The binder covers a face of a PsbP C-terminal domain-containing protein from Flavobacteriaceae, where a sheet of strands meets a helix and several loops. This surface mixes aromatic and aliphatic side chains with polar ones. The starting design is a 73-residue minibinder that lays two helices across it. All structures and binding effects here are computational predictions, with no experimental measurement behind them.

Target sequence: MKIKLLLISLIIFQFASCQSNKKSNIKEINKNGYIISYPSNLKSDESGKHGSEFLLFTEKTDSTDNFSENINLIIQNLETLNLDLNKFVEITENQIKANGNLISSERIKNNTSEFQKIIYSVPLNNFDLKFIQYDFVVNNKAYILTFTAKENEFDTYSFEMEKIMKTFKIE

Starting binder sequence: MEEEEIKEIKAILLYLIQEFIRNILYILVIGAGLDEDDIKEIRKKFSKSVPKVLDKVVDKIKDDLKKKDKEKE

Modelled complex:
Amino acid sequence: MKIKLLLISLIIFQFASCQSNKKSNIKEINKNGYIISYPSNLKSDESGKHGSEFLLFTEKTDSTDNFSENINLIIQNLETLNLDLNKFVEITENQIKANGNLISSERIKNNTSEFQKIIYSVPLNNFDLKFIQYDFVVNNKAYILTFTAKENEFDTYSFEMEKIMKTFKIE
Amino acid sequence: MEEEEIKEIKAILLYLIQEFIRNILYILVIGAGLDEDDIKEIRKKFSKSVPKVLDKVVDKIKDDLKKKDKEKE
Repeated sequence: MKIKLLLISLIIFQFASCQSNKKSNIKEINKNGYIISYPSNLKSDESGKHGSEFLLFTEKTDSTDNFSENINLIIQNLETLNLDLNKFVEITENQIKANGNLISSERIKNNTSEFQKIIYSVPLNNFDLKFIQYDFVVNNKAYILTFTAKENEFDTYSFEMEKIMKTFKIE
Repeated sequence: MEEEEIKEIKAILLYLIQEFIRNILYILVIGAGLDEDDIKEIRKKFSKSVPKVLDKVVDKIKDDLKKKDKEKE
């Protein structure tokens, strides 16, 4: 009777350890009044190079993958211009139309946020880039959250990358 | 709106547009490892549009100010 209880206890203990090791590998960036959650298989760069708050990116895994798909955040101070979201989106859409192809632009408003979702492409000589961009204007700052991929890889990544983008919150 | 205020607004908008272009070029360098010729090409493409974009945005700001003046009356 004691030996059977010991063996049962050992088995239960191993199952509990296995369950705790199945945790989703989710990391969080929480700073400067924003929060985003991302899976640990993406690399992050929070160094602030070139004015980017962060870069979340894939690794190039083989010789045919010559682009690291990425999500980046840029914050721009608007206090000197007092631009609202409508005016900021007008600037963005005009720049896109001048340099590429505006595919869609949609205002999304829910209980906690209002932003513009913009999908666009930019042709280059050797390949085309495709983007999903979320523009927020809050407290006289523009938050520009952008997923970037080569056009031929966009559909491979866009669903999962947009799930990450949808976790972005401004407090 | 005075001409000097319009020049100041243009200068600030130009800075914002150029900062956005610079950040996109940096992300493309990291993401794609573009060589100097590719980076020059992309920079030229984006930069050619800047005056046109700037003029359109300034015209929209002027129009919005006219609407606000009418609404005050």

Each variant is built on the baseline, the best design so far, and compared with it. Mutations are always in the binder.

## Variant 1: position 26

Tyr26, on the first helix, rests against the target's Lys49 and His50. Changing Tyr26 to Met outperforms the starting design in silico. Methionine keeps His50 and adds the target's Ser52 and Ile74, although the binder's Arg22 and Glu41 lose hydrogen bonds. A flexible chain probably settles between loop and sheet more easily than a rigid ring. Met26 is carried forward.

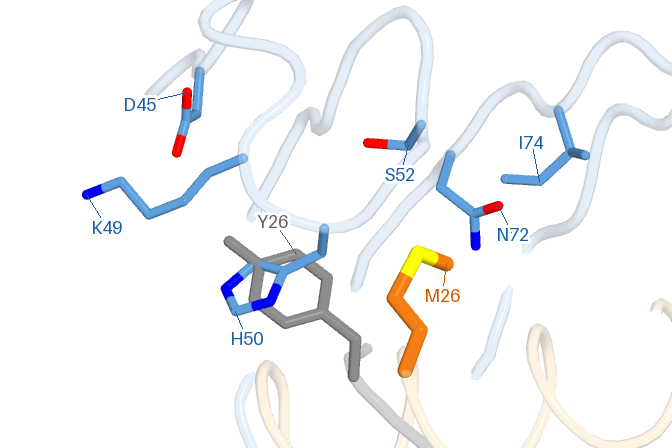
Tyr26 to Met near the target's Lys49, His50, Ser52 and Ile74, with the old side chain gray, the new one orange and target residues blue. Throughout, dashed lines are the polar contacts of just the one model drawn; the discussion ignores those that don't recur across predictions.

## Variant 2: position 53

The mutation is Val53 to Met, where the second helix leans on the target's Asn94 and Gln95. The modelled interaction gets weaker. Methionine trades Asn94 for Ala98, while the binder's Leu13 and Phe46 lose packing elsewhere. The longer chain may disturb how the helices sit, and Val53 stays.

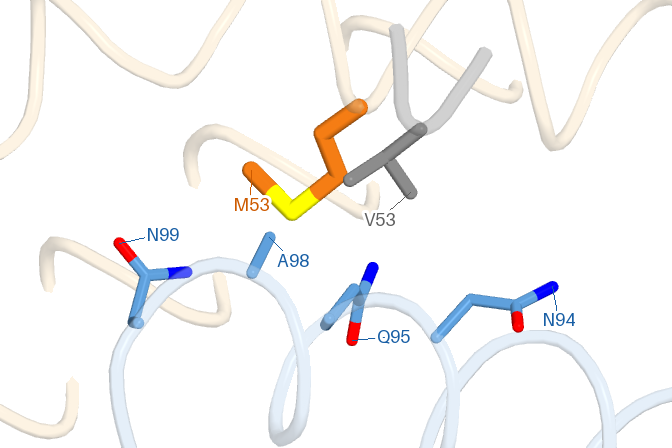
Val53 to Met beside the target's Asn94, Gln95 and Ala98.

## Variant 3: positions 17 and 60

This variant combines Ile17 to Leu with Lys60 to His. Ile17 packs and makes a backbone hydrogen bond with the target's Gln95, and Lys60 lies against its Glu90. The pair underperforms by a wide margin in silico, with no reliably predicted placement. Losing a positive charge beside Glu90 could be responsible, but the effects are not separated. Neither mutation is kept.

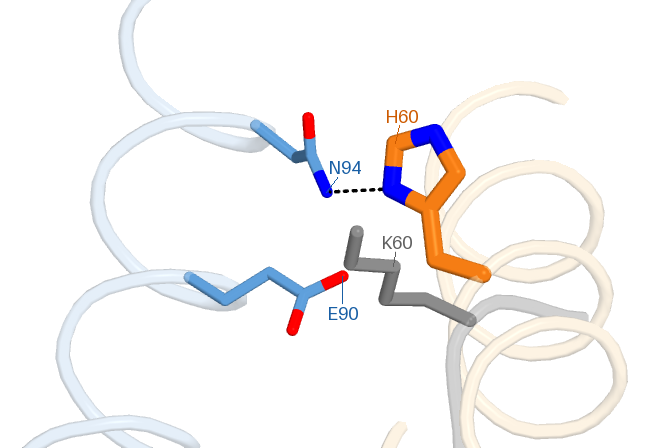
Lys60 to His near the target's Glu90 and Asn94.

## Variant 4: positions 26 and 64

Met26 to Leu alters the residue touching the target's His50, Ser52 and Ile74, while Asp64 to Glu lengthens a salt-bridge partner of its Lys87. The variant underperforms in silico. Leu26 reaches only His50. Glu64 keeps the bridge but comes close to the target's negatively charged Glu90. Reduced packing, repulsion or both could account for the result, and the baseline stands.

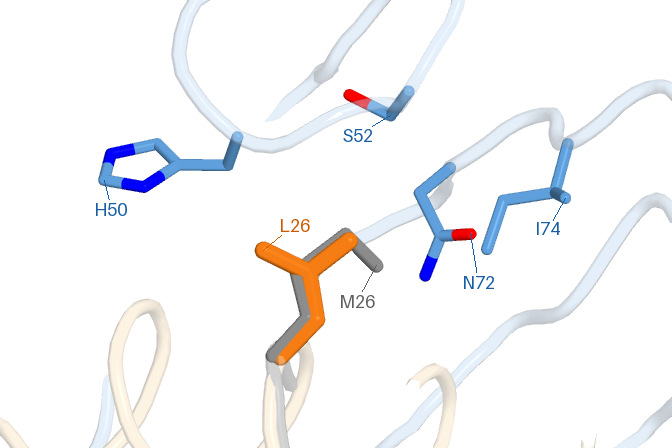
Met26 to Leu among the target's His50, Ser52, Asn72 and Ile74.

## Variant 5: positions 32 and 64

Ala32 sits against the target's Phe67 and Phe127, and Asp64 pairs with its Lys87. With Ala32 to Gly and Asp64 to Val, the modelled interaction gets much weaker, and the binder's position becomes uncertain. One mutation removes a methyl group from an aromatic patch and the other removes a salt-bridging charge, so either could be costly. Both are dropped.

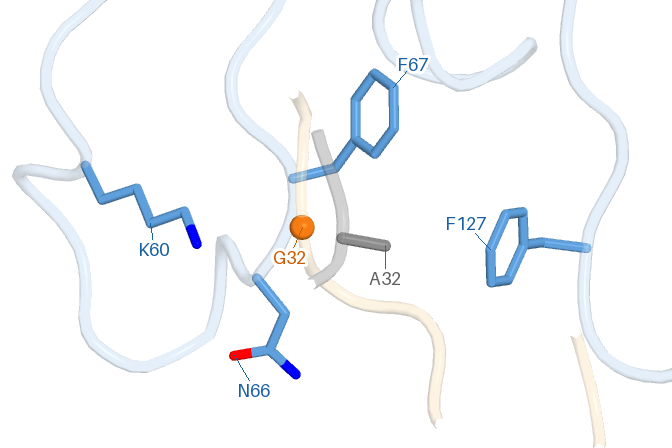
Ala32 to Gly near the target's Asn66, Phe67 and Phe127.

## Variant 6: positions 24 and 28

Ile24 to Glu and Leu28 to Ile change neighbours on the first helix. Ile24 touches the target's Phe131, and Leu28 its Leu124, Phe127 and Leu129. Together they underperform in silico, leaving no dependable model of the complex. Burying a carboxylate in this oily patch is a plausible penalty, though the altered branching at position 28 may also matter. The baseline is unchanged.

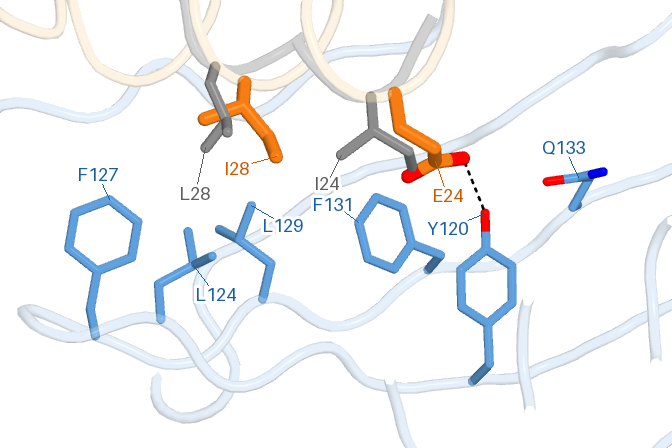
Ile24 to Glu and Leu28 to Ile facing the target's Leu124, Phe127, Leu129 and Phe131.

## Variant 7: position 32

Ala32 to Gln is tried alone, at the contact with the target's Phe67 and Phe127. The modelled interaction weakens, and the binder is not placed with any certainty. Glutamine is probably too long or too polar for a spot beside these rings, so alanine remains.

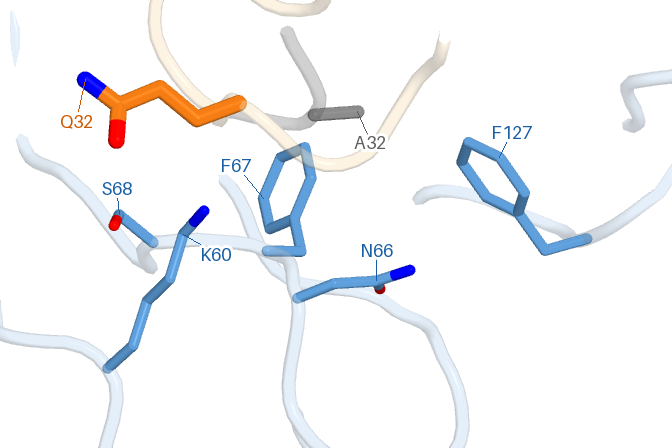
Ala32 to Gln beside the target's Phe67, Ser68 and Phe127.

## Variant 8: position 16

Leu16 to Tyr replaces a first-helix residue that touches the target's Leu78. This variant outperforms the baseline in silico. Tyrosine retains Leu78, extends to the target's Leu83 and hydrogen-bonds to the backbone of its Asn77. It seems to fit this leucine-lined edge better than leucine does, although the contacts do not show which feature matters. Tyr16 joins the baseline.

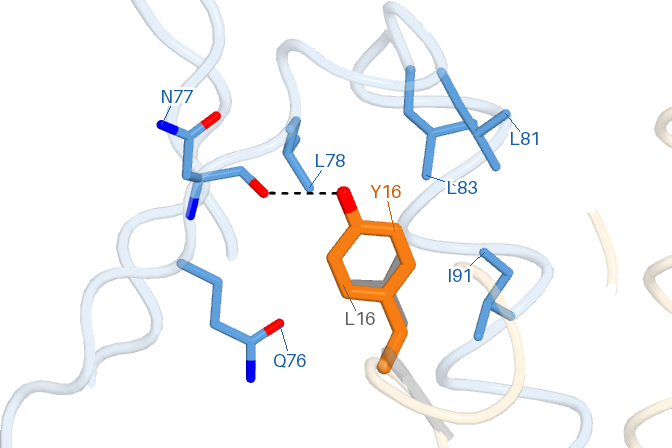
Leu16 to Tyr near the target's Asn77, Leu78 and Leu83.

## Variant 9: positions 9 and 32

Here Ile9 to Ala accompanies Ala32 to Gln. Ile9 only grazes the target's Leu81, whereas Ala32 meets its Phe67 and Phe127. The modelled interaction gets far weaker, with no trustworthy binding position. Gln32 was already unfavorable alone. Ala9 may add to the damage, but the baseline has changed since that test, so its share is unclear. Neither is retained.

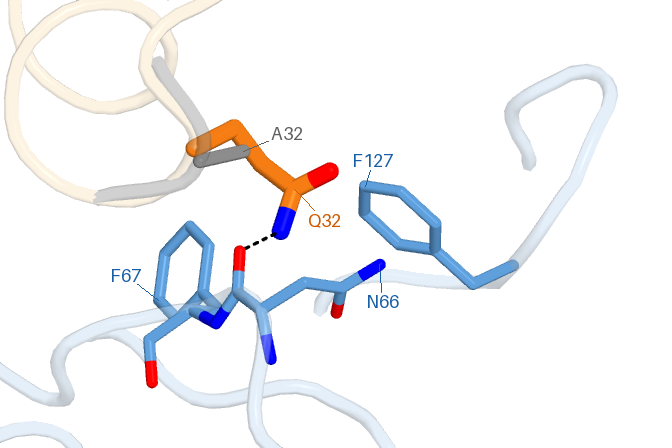
Ala32 to Gln with the target's Asn66, Phe67 and Phe127.

## Variant 10: positions 31 and 49

The mutations are Gly31 to Ala and Ser49 to Asn. Gly31 makes a backbone-to-backbone hydrogen bond with the target's Ser68, and Ser49 hydrogen-bonds to its Asn99. The modelled interaction gets stronger. Both bonds survive, Ala31 adds packing on the target's Phe67, and Asn49 rests on its Ala98 and bonds to that residue's backbone. Either addition could help, as could alanine's preference for helices. Both carry forward.

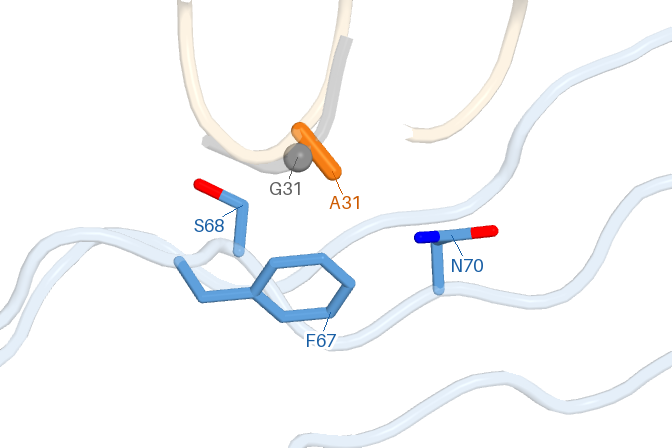
Gly31 to Ala beside the target's Phe67, Ser68 and Asn70.

## Variant 11: positions 19 and 31

Glu19, which brushes the target's Gln76, and Ala31, which contacts its Phe67 and Ser68, are changed together: Glu19 to Pro and Ala31 to Gly. The result underperforms in silico. Pro19 packs on Gln76, Gly31 loses Phe67, and the binder's Tyr16 switches hydrogen-bond partners. Proline and glycine both tend to destabilize helices, which may compound the lost packing. The baseline holds.

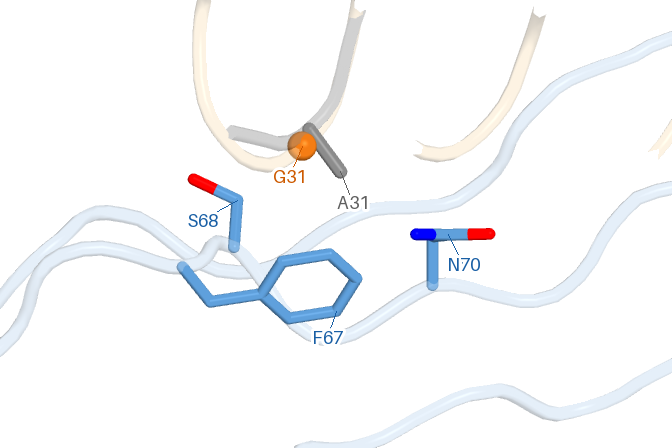
Ala31 to Gly near the target's Phe67, Ser68 and Asn70.

## Variant 12: position 16

Tyr16 to Ile replaces the ring that packs on the target's Leu78 and Leu83 and bonds to its Asn77 backbone. The variant performs about level with the baseline in silico. Isoleucine makes only light contacts around the site, including the target's Phe88 and Ile91, while the binder's Ile30 regains the target's Leu55. Tyrosine's ring and hydrogen bond therefore appear dispensable, though Tyr16 stays.

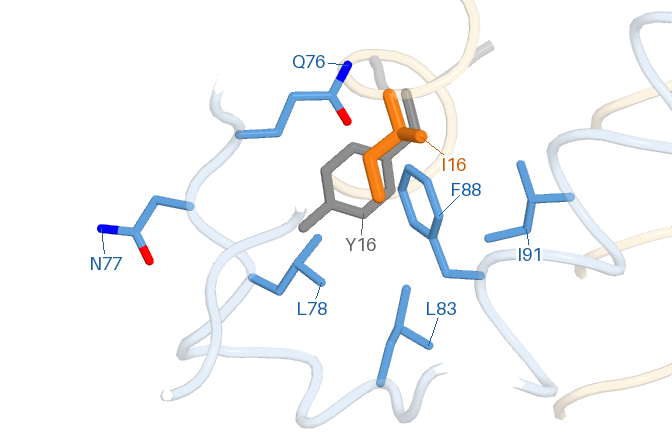
Tyr16 to Ile among the target's Asn77, Leu78, Leu83, Phe88 and Ile91.

## Variant 13: positions 17 and 46

Ile17 to Leu, at the contact with the target's Gln95, is paired with Phe46 to Leu, which changes a residue lying on its Asn99 and Val122. The combination outperforms the baseline in silico. Leu17 preserves the Gln95 contacts, and Leu46 exchanges Val122 for Leu124. The binder's Ala32 and Leu34 gain packing on the target's Phe127, perhaps reflecting a better-seated helix pair. Both mutations are kept, with neither credited alone. That Leu17 is tolerated here points toward His60 as the problem in variant 3.

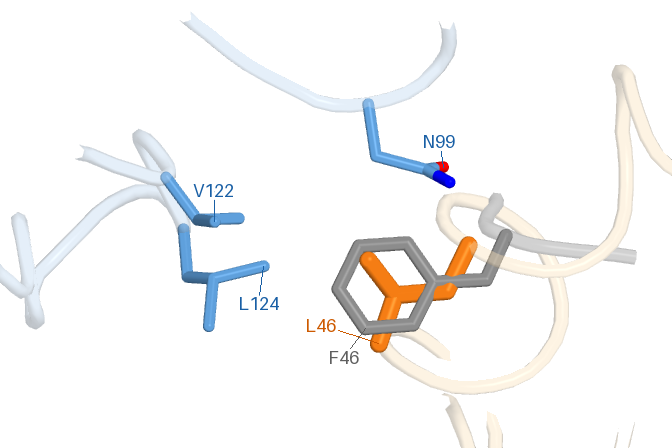
Phe46 to Leu near the target's Asn99, Val122 and Leu124.

## Variant 14: positions 23 and 45

Asn23 touches the target's Ile74, and Lys45 hydrogen-bonds to the backbone of its Pro123. Introducing Asn23 to Gln and Lys45 to Asp leaves the modelled interaction essentially unchanged. Gln23 keeps Ile74 and gains a hydrogen bond to the target's Thr146, while Asp45 loses the Pro123 bond and only skims Asn99. The effects may cancel, or both may be small. Neither is adopted.

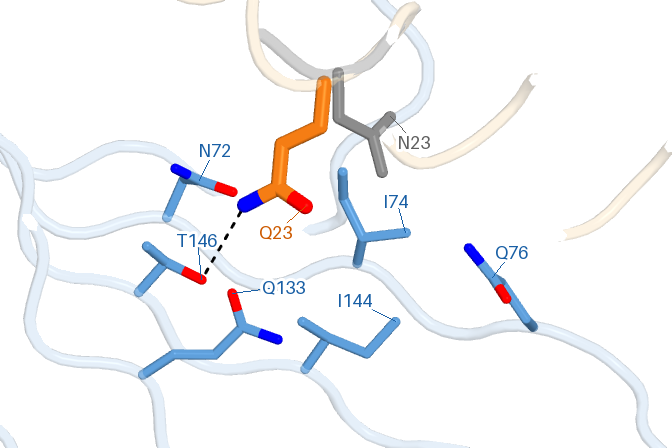
Asn23 to Gln near the target's Ile74, Gln76 and Thr146.

## Variant 15: position 8

Glu8 to Ile changes an early first-helix residue that has no consistent contact with the target. In silico, the variant roughly matches the baseline. Isoleucine finds no steady partner either, so its added hydrophobicity presumably has nothing to act on. Glu8 remains.

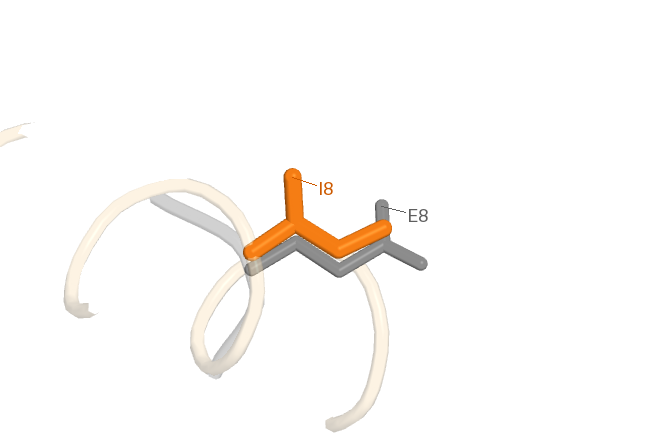
Glu8 to Ile, with no target residue close enough to be drawn.

## Variant 16: position 27

Ile27 nestles among the target's Phe67, Asn70, Asn72 and Thr148. With Ile27 to Phe, the modelled interaction becomes much weaker. Of those partners, phenylalanine keeps only Thr148. The ring is probably too bulky or the wrong shape for this spot on the sheet, and isoleucine is retained.

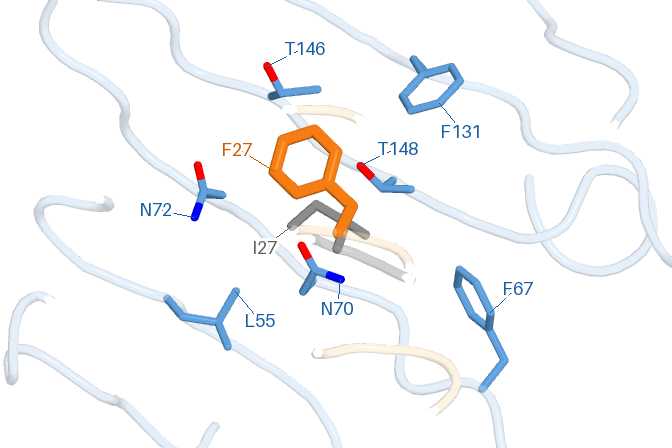
Ile27 to Phe among the target's Phe67, Asn70, Asn72 and Thr148.

## Variant 17: positions 12 and 30

Ile12 to Gly and Ile30 to Val both shorten side chains on the first helix. Ile12 lies on the target's Thr80 and Leu81, and Ile30 on its His50 and Leu55. The pair outperforms the baseline in silico. Gly12 has only a faint contact with Leu81, and Val30 exchanges Leu55 for Phe57. Elsewhere, the binder's Glu19, Asn49 and Val53 gain contacts with the target's Gln76, Asn99 and Gln95, respectively. Less bulk may let the binder settle more closely, though the contributions are not separated. Both enter the baseline.

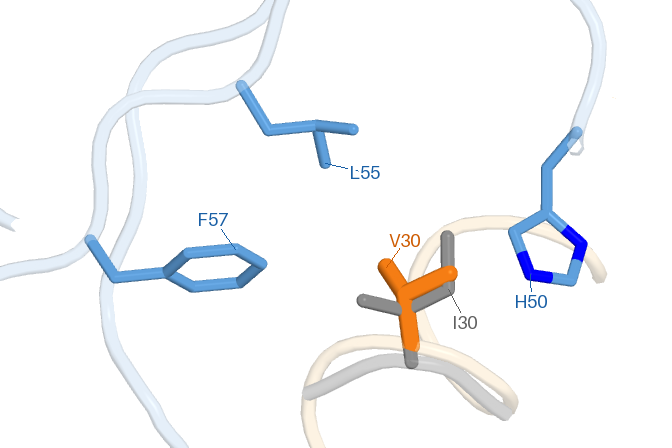
Ile30 to Val beside the target's His50, Leu55 and Phe57.

## Variant 18: position 57

Val57 to Leu enlarges a second-helix residue resting on the target's Ile91 and Asn94. The modelled interaction stays about as strong as before. Leucine keeps the same partners, and the binder's Lys56 gains a hydrogen bond to Asn94 while its Val53 and Asp64 lose some packing. The site appears to accept either aliphatic side chain, and Val57 stays.

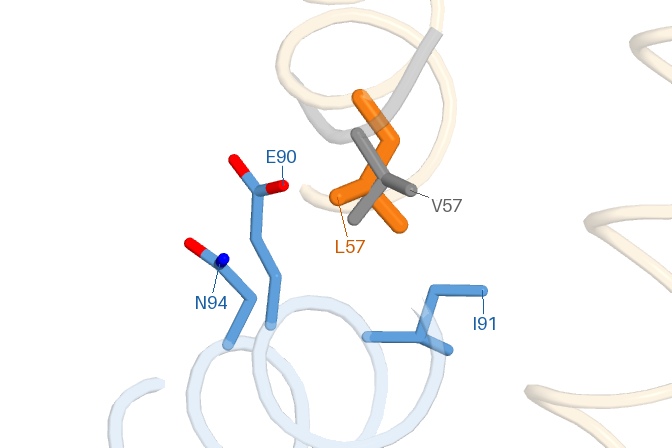
Val57 to Leu near the target's Glu90, Ile91 and Asn94.

## The resulting design

The best design overall is variant 17. It far outperforms the starting design in silico, and its interface is predicted with confidence. It carries Ile12 to Gly, Leu16 to Tyr, Ile17 to Leu, Tyr26 to Met, Ile30 to Val, Gly31 to Ala, Phe46 to Leu and Ser49 to Asn.

Final binder sequence: MEEEEIKEIKAGLLYYLQEFIRNILMILVVAAGLDEDDIKEIRKKLSKNVPKVLDKVVDKIKDDLKKKDKEKE

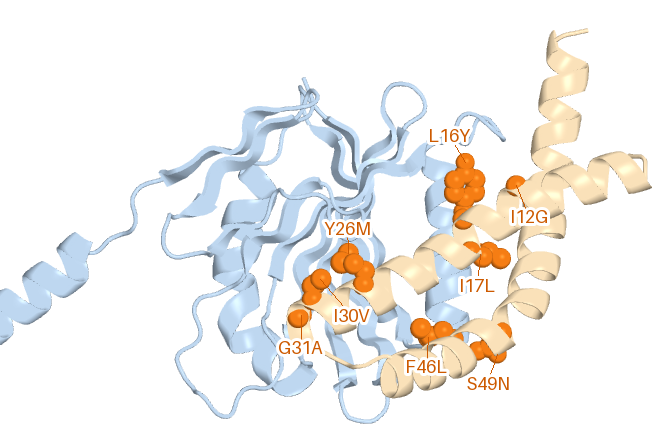
The whole final complex, with the target pale blue, the binder pale orange and side chains that differ from the start shown as orange spheres.

## What this target wants

The predictions favor a first helix with closely fitted, mostly nonpolar side chains. The clearest preferences are flexible Met26 by the target's His50 and Ile74, Ile27 against its Phe67 and Thr148, and small Ala32 beside its Phe67 and Phe127. The binder's Leu28, Val30 and Ala31 complete this patch, with Ala31 also bonding to the target's Ser68 backbone. Position 16 takes tyrosine or isoleucine about equally well.

On the second helix, the favored design places Leu46 by the target's Leu124, hydrogen-bonding Asn49 by its Ala98 and Asn99, and compact Val53 by its Asn94 and Gln95. Position 57 accepts valine or leucine. The binder's Lys60 and Asp64 complement the target's Glu90 and Lys87, although these charges were never tested alone.

The predictions argue against phenylalanine at binder position 27, glutamine at 32 and methionine at 53. Paired mutations also suggest, less firmly, avoiding a negative charge at 24, proline at 19, glycine at 31 or 32, and loss of the charges at 60 and 64.